# Substitutions in a minibinder for dihydrofolate reductase

The target is dihydrofolate reductase from Actinomycetes.

Target sequence: MRKLCYFVAISIDGYIAAPDGTYEDFNPGPEYIALLKEHFPETLPKPALDAFGIDSTVENVRFDTVVSGRNTYEVGAKVGLTDQYPRLRQYVVSSSMSGQPDPAVKLISGNPVAAIRELKKEDGKDIYLCGGATLAQALMSEIDELIVKVNPVVLGSGIPLFSGGYEPRRFEFVEGWSGSDVQIMRYAKVKVS

Starting binder sequence: MKTIKEKREETAYQIYEVVLKMFDGGDNSGSVSEETQKRYLELIKKFKKYSKELKELKEKEKQ

Structure prediction before any mutation:
Amino acid sequence: MRKLCYFVAISIDGYIAAPDGTYEDFNPGPEYIALLKEHFPETLPKPALDAFGIDSTVENVRFDTVVSGRNTYEVGAKVGLTDQYPRLRQYVVSSSMSGQPDPAVKLISGNPVAAIRELKKEDGKDIYLCGGATLAQALMSEIDELIVKVNPVVLGSGIPLFSGGYEPRRFEFVEGWSGSDVQIMRYAKVKVS
Amino acid sequence: MKTIKEKREETAYQIYEVVLKMFDGGDNSGSVSEETQKRYLELIKKFKKYSKELKELKEKEKQ
């Protein structure tokens, strides 16, 4: 079955955003960029793909599908970017949208857990859970892997990676990629028998 | 003095930086400041301009 992978930037001390929800304290450098281009090219939004000349001759490495919450999607839509991940099948989770915001984007208006389970039954590459934190928390039972992009910054407070009550969930380290300006670590969820 | 190629490359990295600040995960309740949105649009316009100028320069050098 296809895996749901939460692929997200994080601070050293476990926050994915500042307290007001912004991501502006993460400052990617050239090695961060190089690692994303080589190992996760399909996760780059269209303006980054265009800026780096990544075209259709570059094959997807890991993902063929992206799932985003409405507020996460609206970040790009506010600046006129409605086809945000042109290398991926694009889904937006929202009960309040009245129609598709772009021909390339499909709407999940019902139960997101049920929708993800149906996507996992299809053949293909894995599913990129783009975020945000609210959708990731709602999909916690469905997350098979965490791929965290650890930025060399300590925030001290902010939006934590997960905010549900105390409930230990075990993951096994699978592999990592290192640069002077990022540590990318892939963790697989350990299934409890 | 920066060349057109160097200006384009610098703009590409600035686009990547602003794009990651806008799209690289986080809380759904978060917002991107109007200043960051304006910077994104300015950088996209700059990149298109420098890409056109570089293409024209390379075409003249072939002639």
């Amino acid at each position: 079955m296809r895996k749901l992978c939460y692929f997200v930037a994080i601070s050293i001390d476990g926050y994915i955003a500042a307290p007001d929800g912004t991501y502006e304290d993460f400052n990617p450098g050239p090695e961060y960029i190089a690692l994303l281009k080589e190992h996760f090219p399909e996760t780059l939004p269209k303006p980054a793909l265009d800026a780096f000349g990544i075209d259709s001759t570059v094959e997807n490495v890991r993902f063929d599908t992206v799932v985003s919450g409405r507020n996460t999607y609206e970040v790009g839509a506010k600046v006129g970017l409605t086809d945000q991940y042109p290398r991926l099948r694009q889904y937006v989770v929202s009960s309040s949208m009245s129609g598709q915001p772009d021909p390339a984007v499909k709407l999940i208006s019902g139960n997101p857990v049920a929708a993800i389970r149906e996507l996992k039954k299809e053949d293909g590459k894995d599913i990129y859970l783009c975020g945000g934190a609210t959708l990731a928390q709602a999909l916690m039972s469905e997350i098979d892997e965490l791929i965290v992009k650890v930025n060399p910054v300590v925030l001290g407070s902010g939006i934590p990676l997960f905010s549900g009550g105390y409930e230990p969930r075990r993951f096994e380290f699978v592999e990592g990629w290192s640069g002077s300006d990022v540590q990318i670590m892939r963790y697989a969820k350990v299934k409890v028998s | 003095m920066k060349t057109i190629k160097e200006k384009r490359e610098e703009t590409a990295y600035q686009i990547y930086e602003v794009v990651l600040k806008m799209f690289d995960g986080g809380d759904n309740s978060g917002s991107v400041s109007e200043e960051t949105q304006k910077r994104y649009l300015e950088l996209i316009k700059k990149f298109k301009k420098y890409s056109k100028e570089l293409k024209e320069l390379k075409e003249k050098e072939k002639q």

All structures and binding outcomes here are computed predictions, not laboratory measurements.

## Contacts with target E24, V75 and V79

The starting binder is the first template, the best design so far against which a mutant is judged. T36D replaces a threonine in its second helix that hydrogen-bonds to target E24. The mutant's predicted affinity sinks below the template's, and it is set aside. The hydrogen bond is gone and D36 lies near a like charge, a combination that probably accounts for the loss.

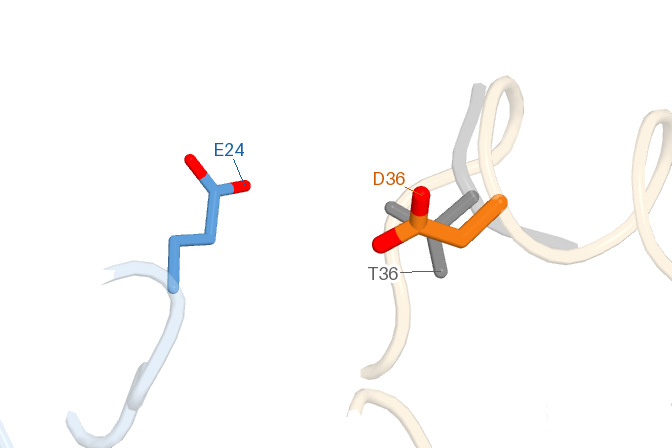
T36D beside target E24, with the old side chain in gray, the new one in orange and the target in blue. Here and below, any dashes link polar atoms that lie close in one sampled model; a bond that most other predictions lack is treated as absent in the text.

M22K changes a first-helix methionine that rests against target V75 and V79. Modelling M22K suggests far poorer binding, so the template stays. The mutant cannot be placed reliably on the target, which leaves its contacts unknown. Plausibly, the valines offer nothing to compensate a charged amine for the water it would shed.

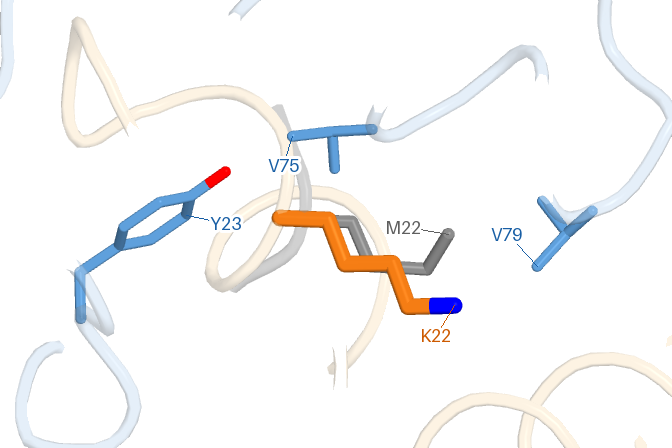
M22K with target Y23, V75 and V79.

## The middle and end of the first helix

Y16N removes an aromatic ring lying against target P28, I33, L36, L44 and F52. Carrying Y16N, the binder is predicted to bind much like the template, which is retained. N16 touches target I33, A48 and F52, while binder N28 trades a hydrogen bond to target N71 for one to Y23. Despite its wide reach, the ring appears dispensable.

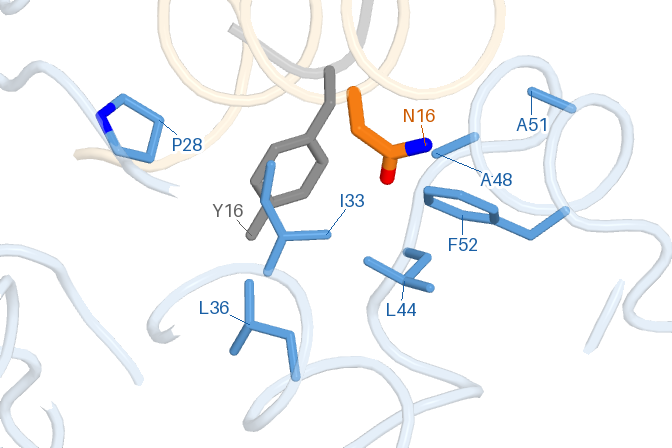
Y16N among target P28, I33, L36, L44, A48, A51 and F52.

D24K/D27N alters two first-helix aspartates. D24 hydrogen-bonds to target Y32 and forms a salt bridge with K149, while D27 lies against target I159. The binder bearing this pair is expected to stick less well than the template, and neither substitution is kept. K24 now meets target Y23, and binder N27 meets G21 and Y23. Losing the salt bridge is a likely cause, although the pair does not isolate it.

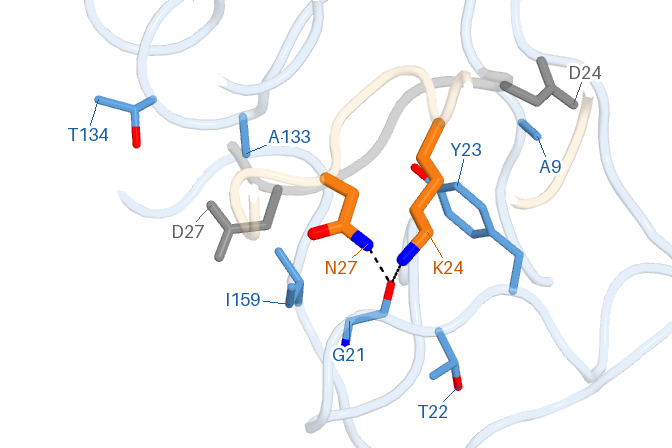
D24K/D27N with nearby target residues, including G21, Y23 and I159.

N28F replaces an asparagine that touches target N71 and T134 and hydrogen-bonds to N71 through its own backbone. This mutant's computed affinity stays level with the template's, and it is not adopted. F28 leans on target I159 instead, while binder Y16 and K21 lose their packing against target L36 and E24, respectively. The new nonpolar contact may simply offset what is lost.

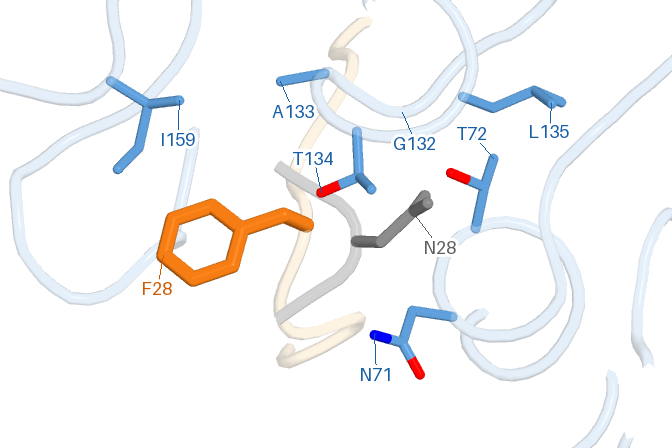
N28F with surrounding target residues, including N71, T134 and I159.

D27A changes only the aspartate beside target I159. The calculation for D27A suggests better binding, and this mutant becomes the template. The backbone of A27 hydrogen-bonds to target T72, binder N28 reaches target I16, and binder S29 bonds to the backbone of target G21, though some earlier contacts disappear. Removing a carboxylate with no charged partner probably lets this stretch settle more favorably.

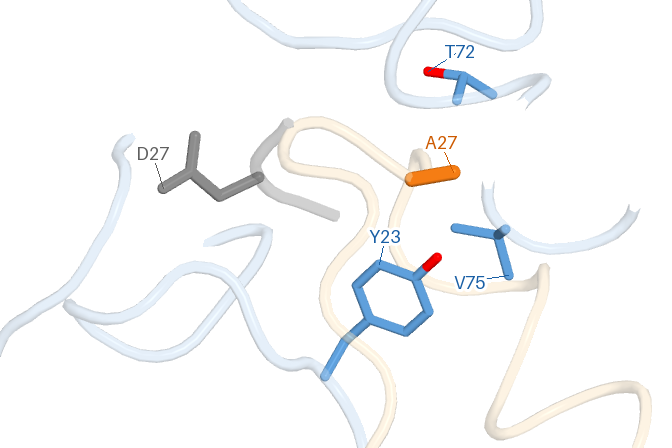
D27A near target Y23, T72 and V75, with the old binder laid onto the new pose.

## Along the target-facing side of the first helix

Y13G/M22F replaces a tyrosine touching target P30 and I33, together with the methionine against target V75 and V79. With these substitutions, the binder is predicted to bind worse than the template, and both are dropped. G13 has no lasting contact, whereas F22 still meets the valines and hydrogen-bonds through its backbone to target Y23. Glycine may loosen the helix, or the rigid ring may fit poorly; the effects cannot be separated.

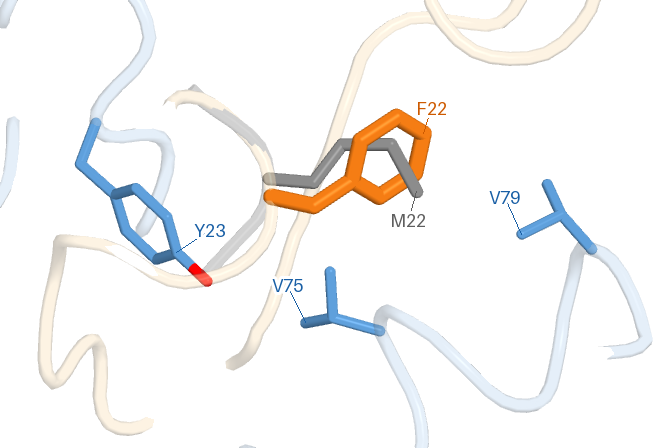
The M22F substitution with target Y23, V75 and V79.

D24E lengthens the acid that touches target A9, hydrogen-bonds to Y32 and pairs with K149. The binder bearing D24E is expected to hold the target about as well as the template, so D24 stays. Binder E24 preserves the hydrogen bond and salt bridge, packing against Y32 instead of A9. The carboxylate seems to matter more than the length of its tether.

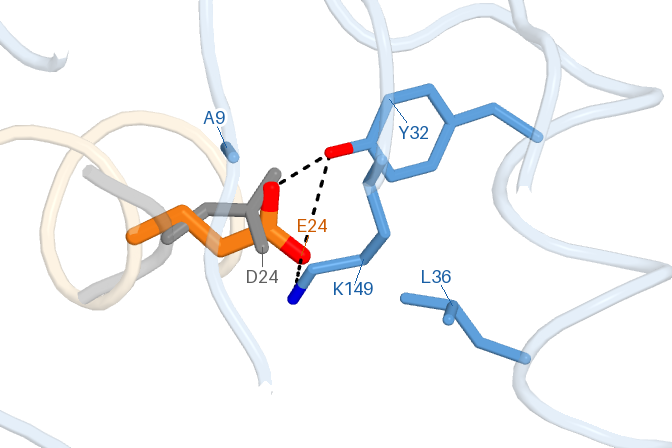
D24E with target A9, Y32, L36 and K149.

Y16I/L20I changes neighbors one helical turn apart. In this template, Y16 contacts target I33, L44, A48 and F52, and L20 contacts target P28, Y32 and L36. The double mutant's predicted affinity rises above the template's, and both substitutions are carried forward. Binder I16 keeps I33, A48 and F52 and adds A51, while I20 keeps P28 and L36 and picks up I33 and L44. Binder K21 also gains a salt bridge to target E24, and M22 leaves target V75. The isoleucines may fit this hydrophobic patch better together, but neither can be credited alone.

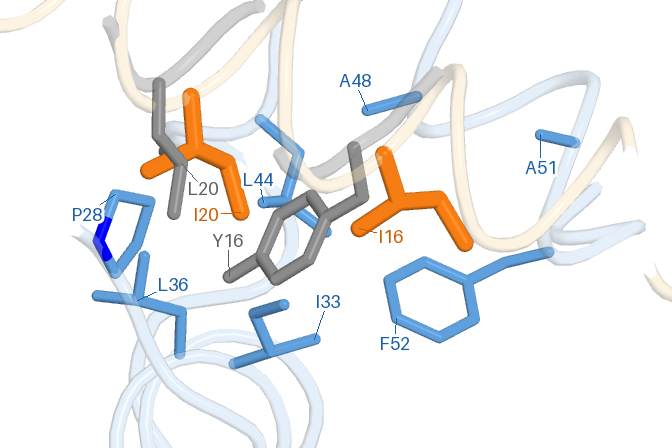
Y16I/L20I against target P28, I33, L36, L44, A48, A51 and F52.

## The second helix away from the target

E42S replaces a glutamate that makes no persistent contact with the target. Modelling E42S suggests essentially unchanged binding, and the template stands. S42 makes no lasting contact either, so this position probably contributes little to recognition.

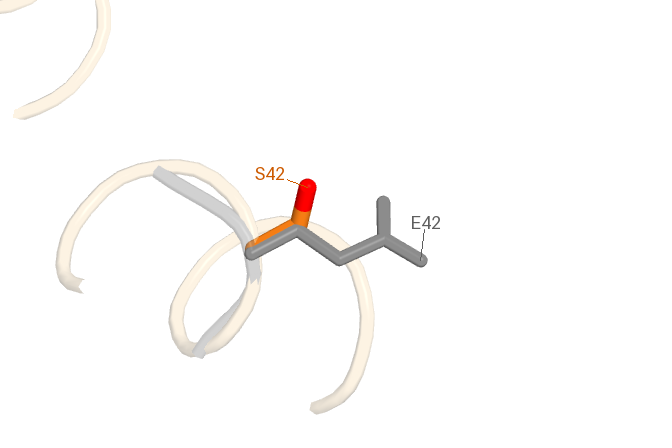
E42S, with no target residue close enough to draw.

## The nonpolar surface from target P28 to F52

I20V shortens the side chain lying against target P28, I33, L36 and L44. Carrying I20V, the binder is predicted to bind like the template, which keeps I20. V20 retains P28 and L36 and touches Y32 in place of I33 and L44. The patch apparently accepts aliphatic side chains of somewhat different sizes here.

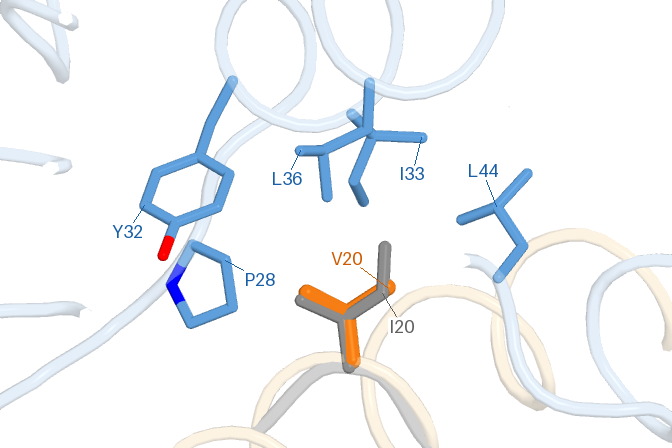
I20V with target P28, Y32, I33, L36 and L44.

Y13H replaces a tyrosine that now touches only target I33. The binder bearing Y13H is expected to stick about as well as the template, and the substitution is not kept. H13 has no steady partner, implying that the tyrosine's contact is worth little. The earlier loss with Y13G/M22F may therefore owe more to glycine itself, or to F22.

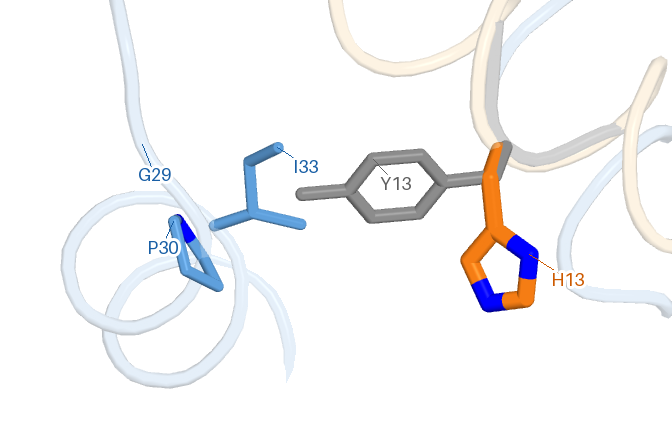
Y13H near target G29, P30 and I33.

A12V enlarges a small residue facing target A51. The mutant's computed affinity falls below the template's, so A12 remains. V12 still touches A51, and the contacts alone do not explain the decline. Valine may crowd a close approach, and it also favors helices less than alanine does.

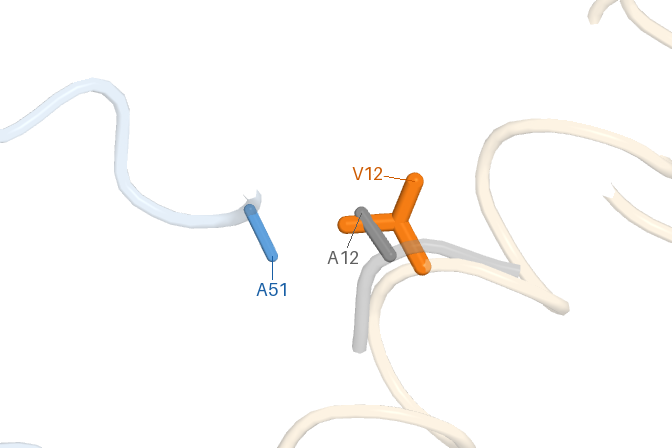
A12V opposite target A51.

I15V trims a side chain resting on target P47 and A51. The calculation for I15V suggests better binding, making this mutant the template. V15 keeps the same partners, and in the binder's second helix I44 now reaches target P47 and F47 reaches target D50. The smaller side chain probably lets that helix draw closer.

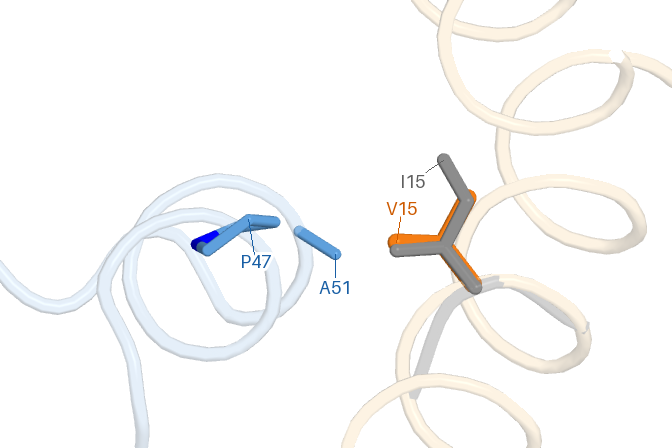
I15V against target P47 and A51.

## Around the loop between the binder's helices

F23V/S31E changes a first-helix phenylalanine lying among target P45, G76, L81 and Q84, and a loop serine that only grazes target G21 and V75. With this pair, the binder is predicted to bind worse than the template, and both substitutions are discarded. V23 reaches only P45, while E31 touches target G21 and hydrogen-bonds through its backbone to target Y23. Binder V15, D24 and N28 also lose some packing. Vacating the space the ring filled is the likelier cause, but E31 may contribute.

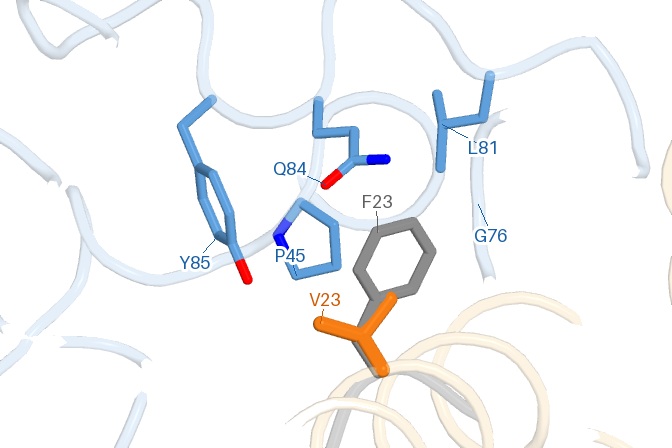
The F23V substitution with target P45, G76, L81, Q84 and Y85.

T36D returns on the current template, where the threonine merely brushes target E24. The binder bearing it is expected to stick about as well as the template, so T36 stays. D36 again sits near the like charge of E24, but now packs against and hydrogen-bonds to target Y23. Unlike before, it displaces no T36 hydrogen bond and finds a partner, which may explain why the same substitution fares differently.

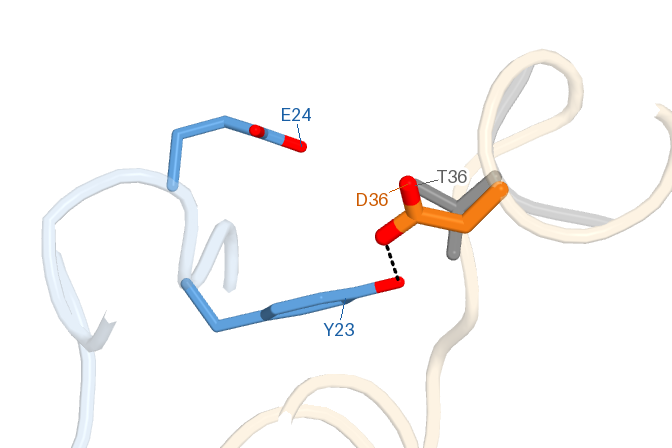
T36D beside target Y23 and E24.

## The resulting complex

The best design overall carries I15V/Y16I/L20I/D27A. It is predicted to bind far better than the starting binder, and its interface is modelled with confidence.

Final binder sequence: MKTIKEKREETAYQVIEVVIKMFDGGANSGSVSEETQKRYLELIKKFKKYSKELKELKEKEKQ

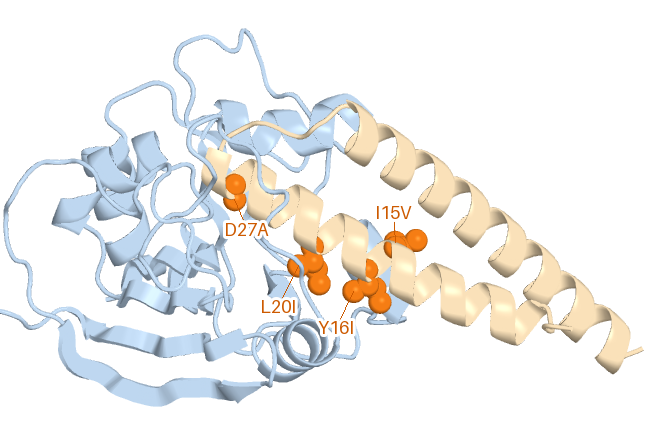
The whole final complex, with the target in pale blue, the binder in pale orange and the side chains that differ from the start as orange spheres.

## What the target wants from a binder

The predictions favor a first helix that presents compact nonpolar side chains to the target surface formed by P28, I33, L36, L44, P45, P47, A48, A51 and F52. On the binder, this means alanine at 12, valine at 15 and isoleucines at 16 and 20, alongside the untested V19. Valine also serves at 20, and position 16 needs no aromatic ring. Binder F23 is probably worth keeping for its reach toward target G76, L81 and Q84.

Among the polar contacts, the predictions favor an acid at binder position 24, either aspartate or glutamate, to meet target Y32 and K149. Binder K21 pairs with target E24 in the final model, though it is never varied. At binder position 27, near target T72 and C130, alanine is preferred to aspartate. Binder positions 13, 28 and 42 each tolerate the single substitution tried there.

The clearest thing to avoid is lysine at binder position 22, where the uncharged methionine fares far better in the predictions. They also disfavor valine at 12 and the pairs D24K/D27N, Y13G/M22F and F23V/S31E. Aspartate at binder position 36, close to target E24, is at best neutral.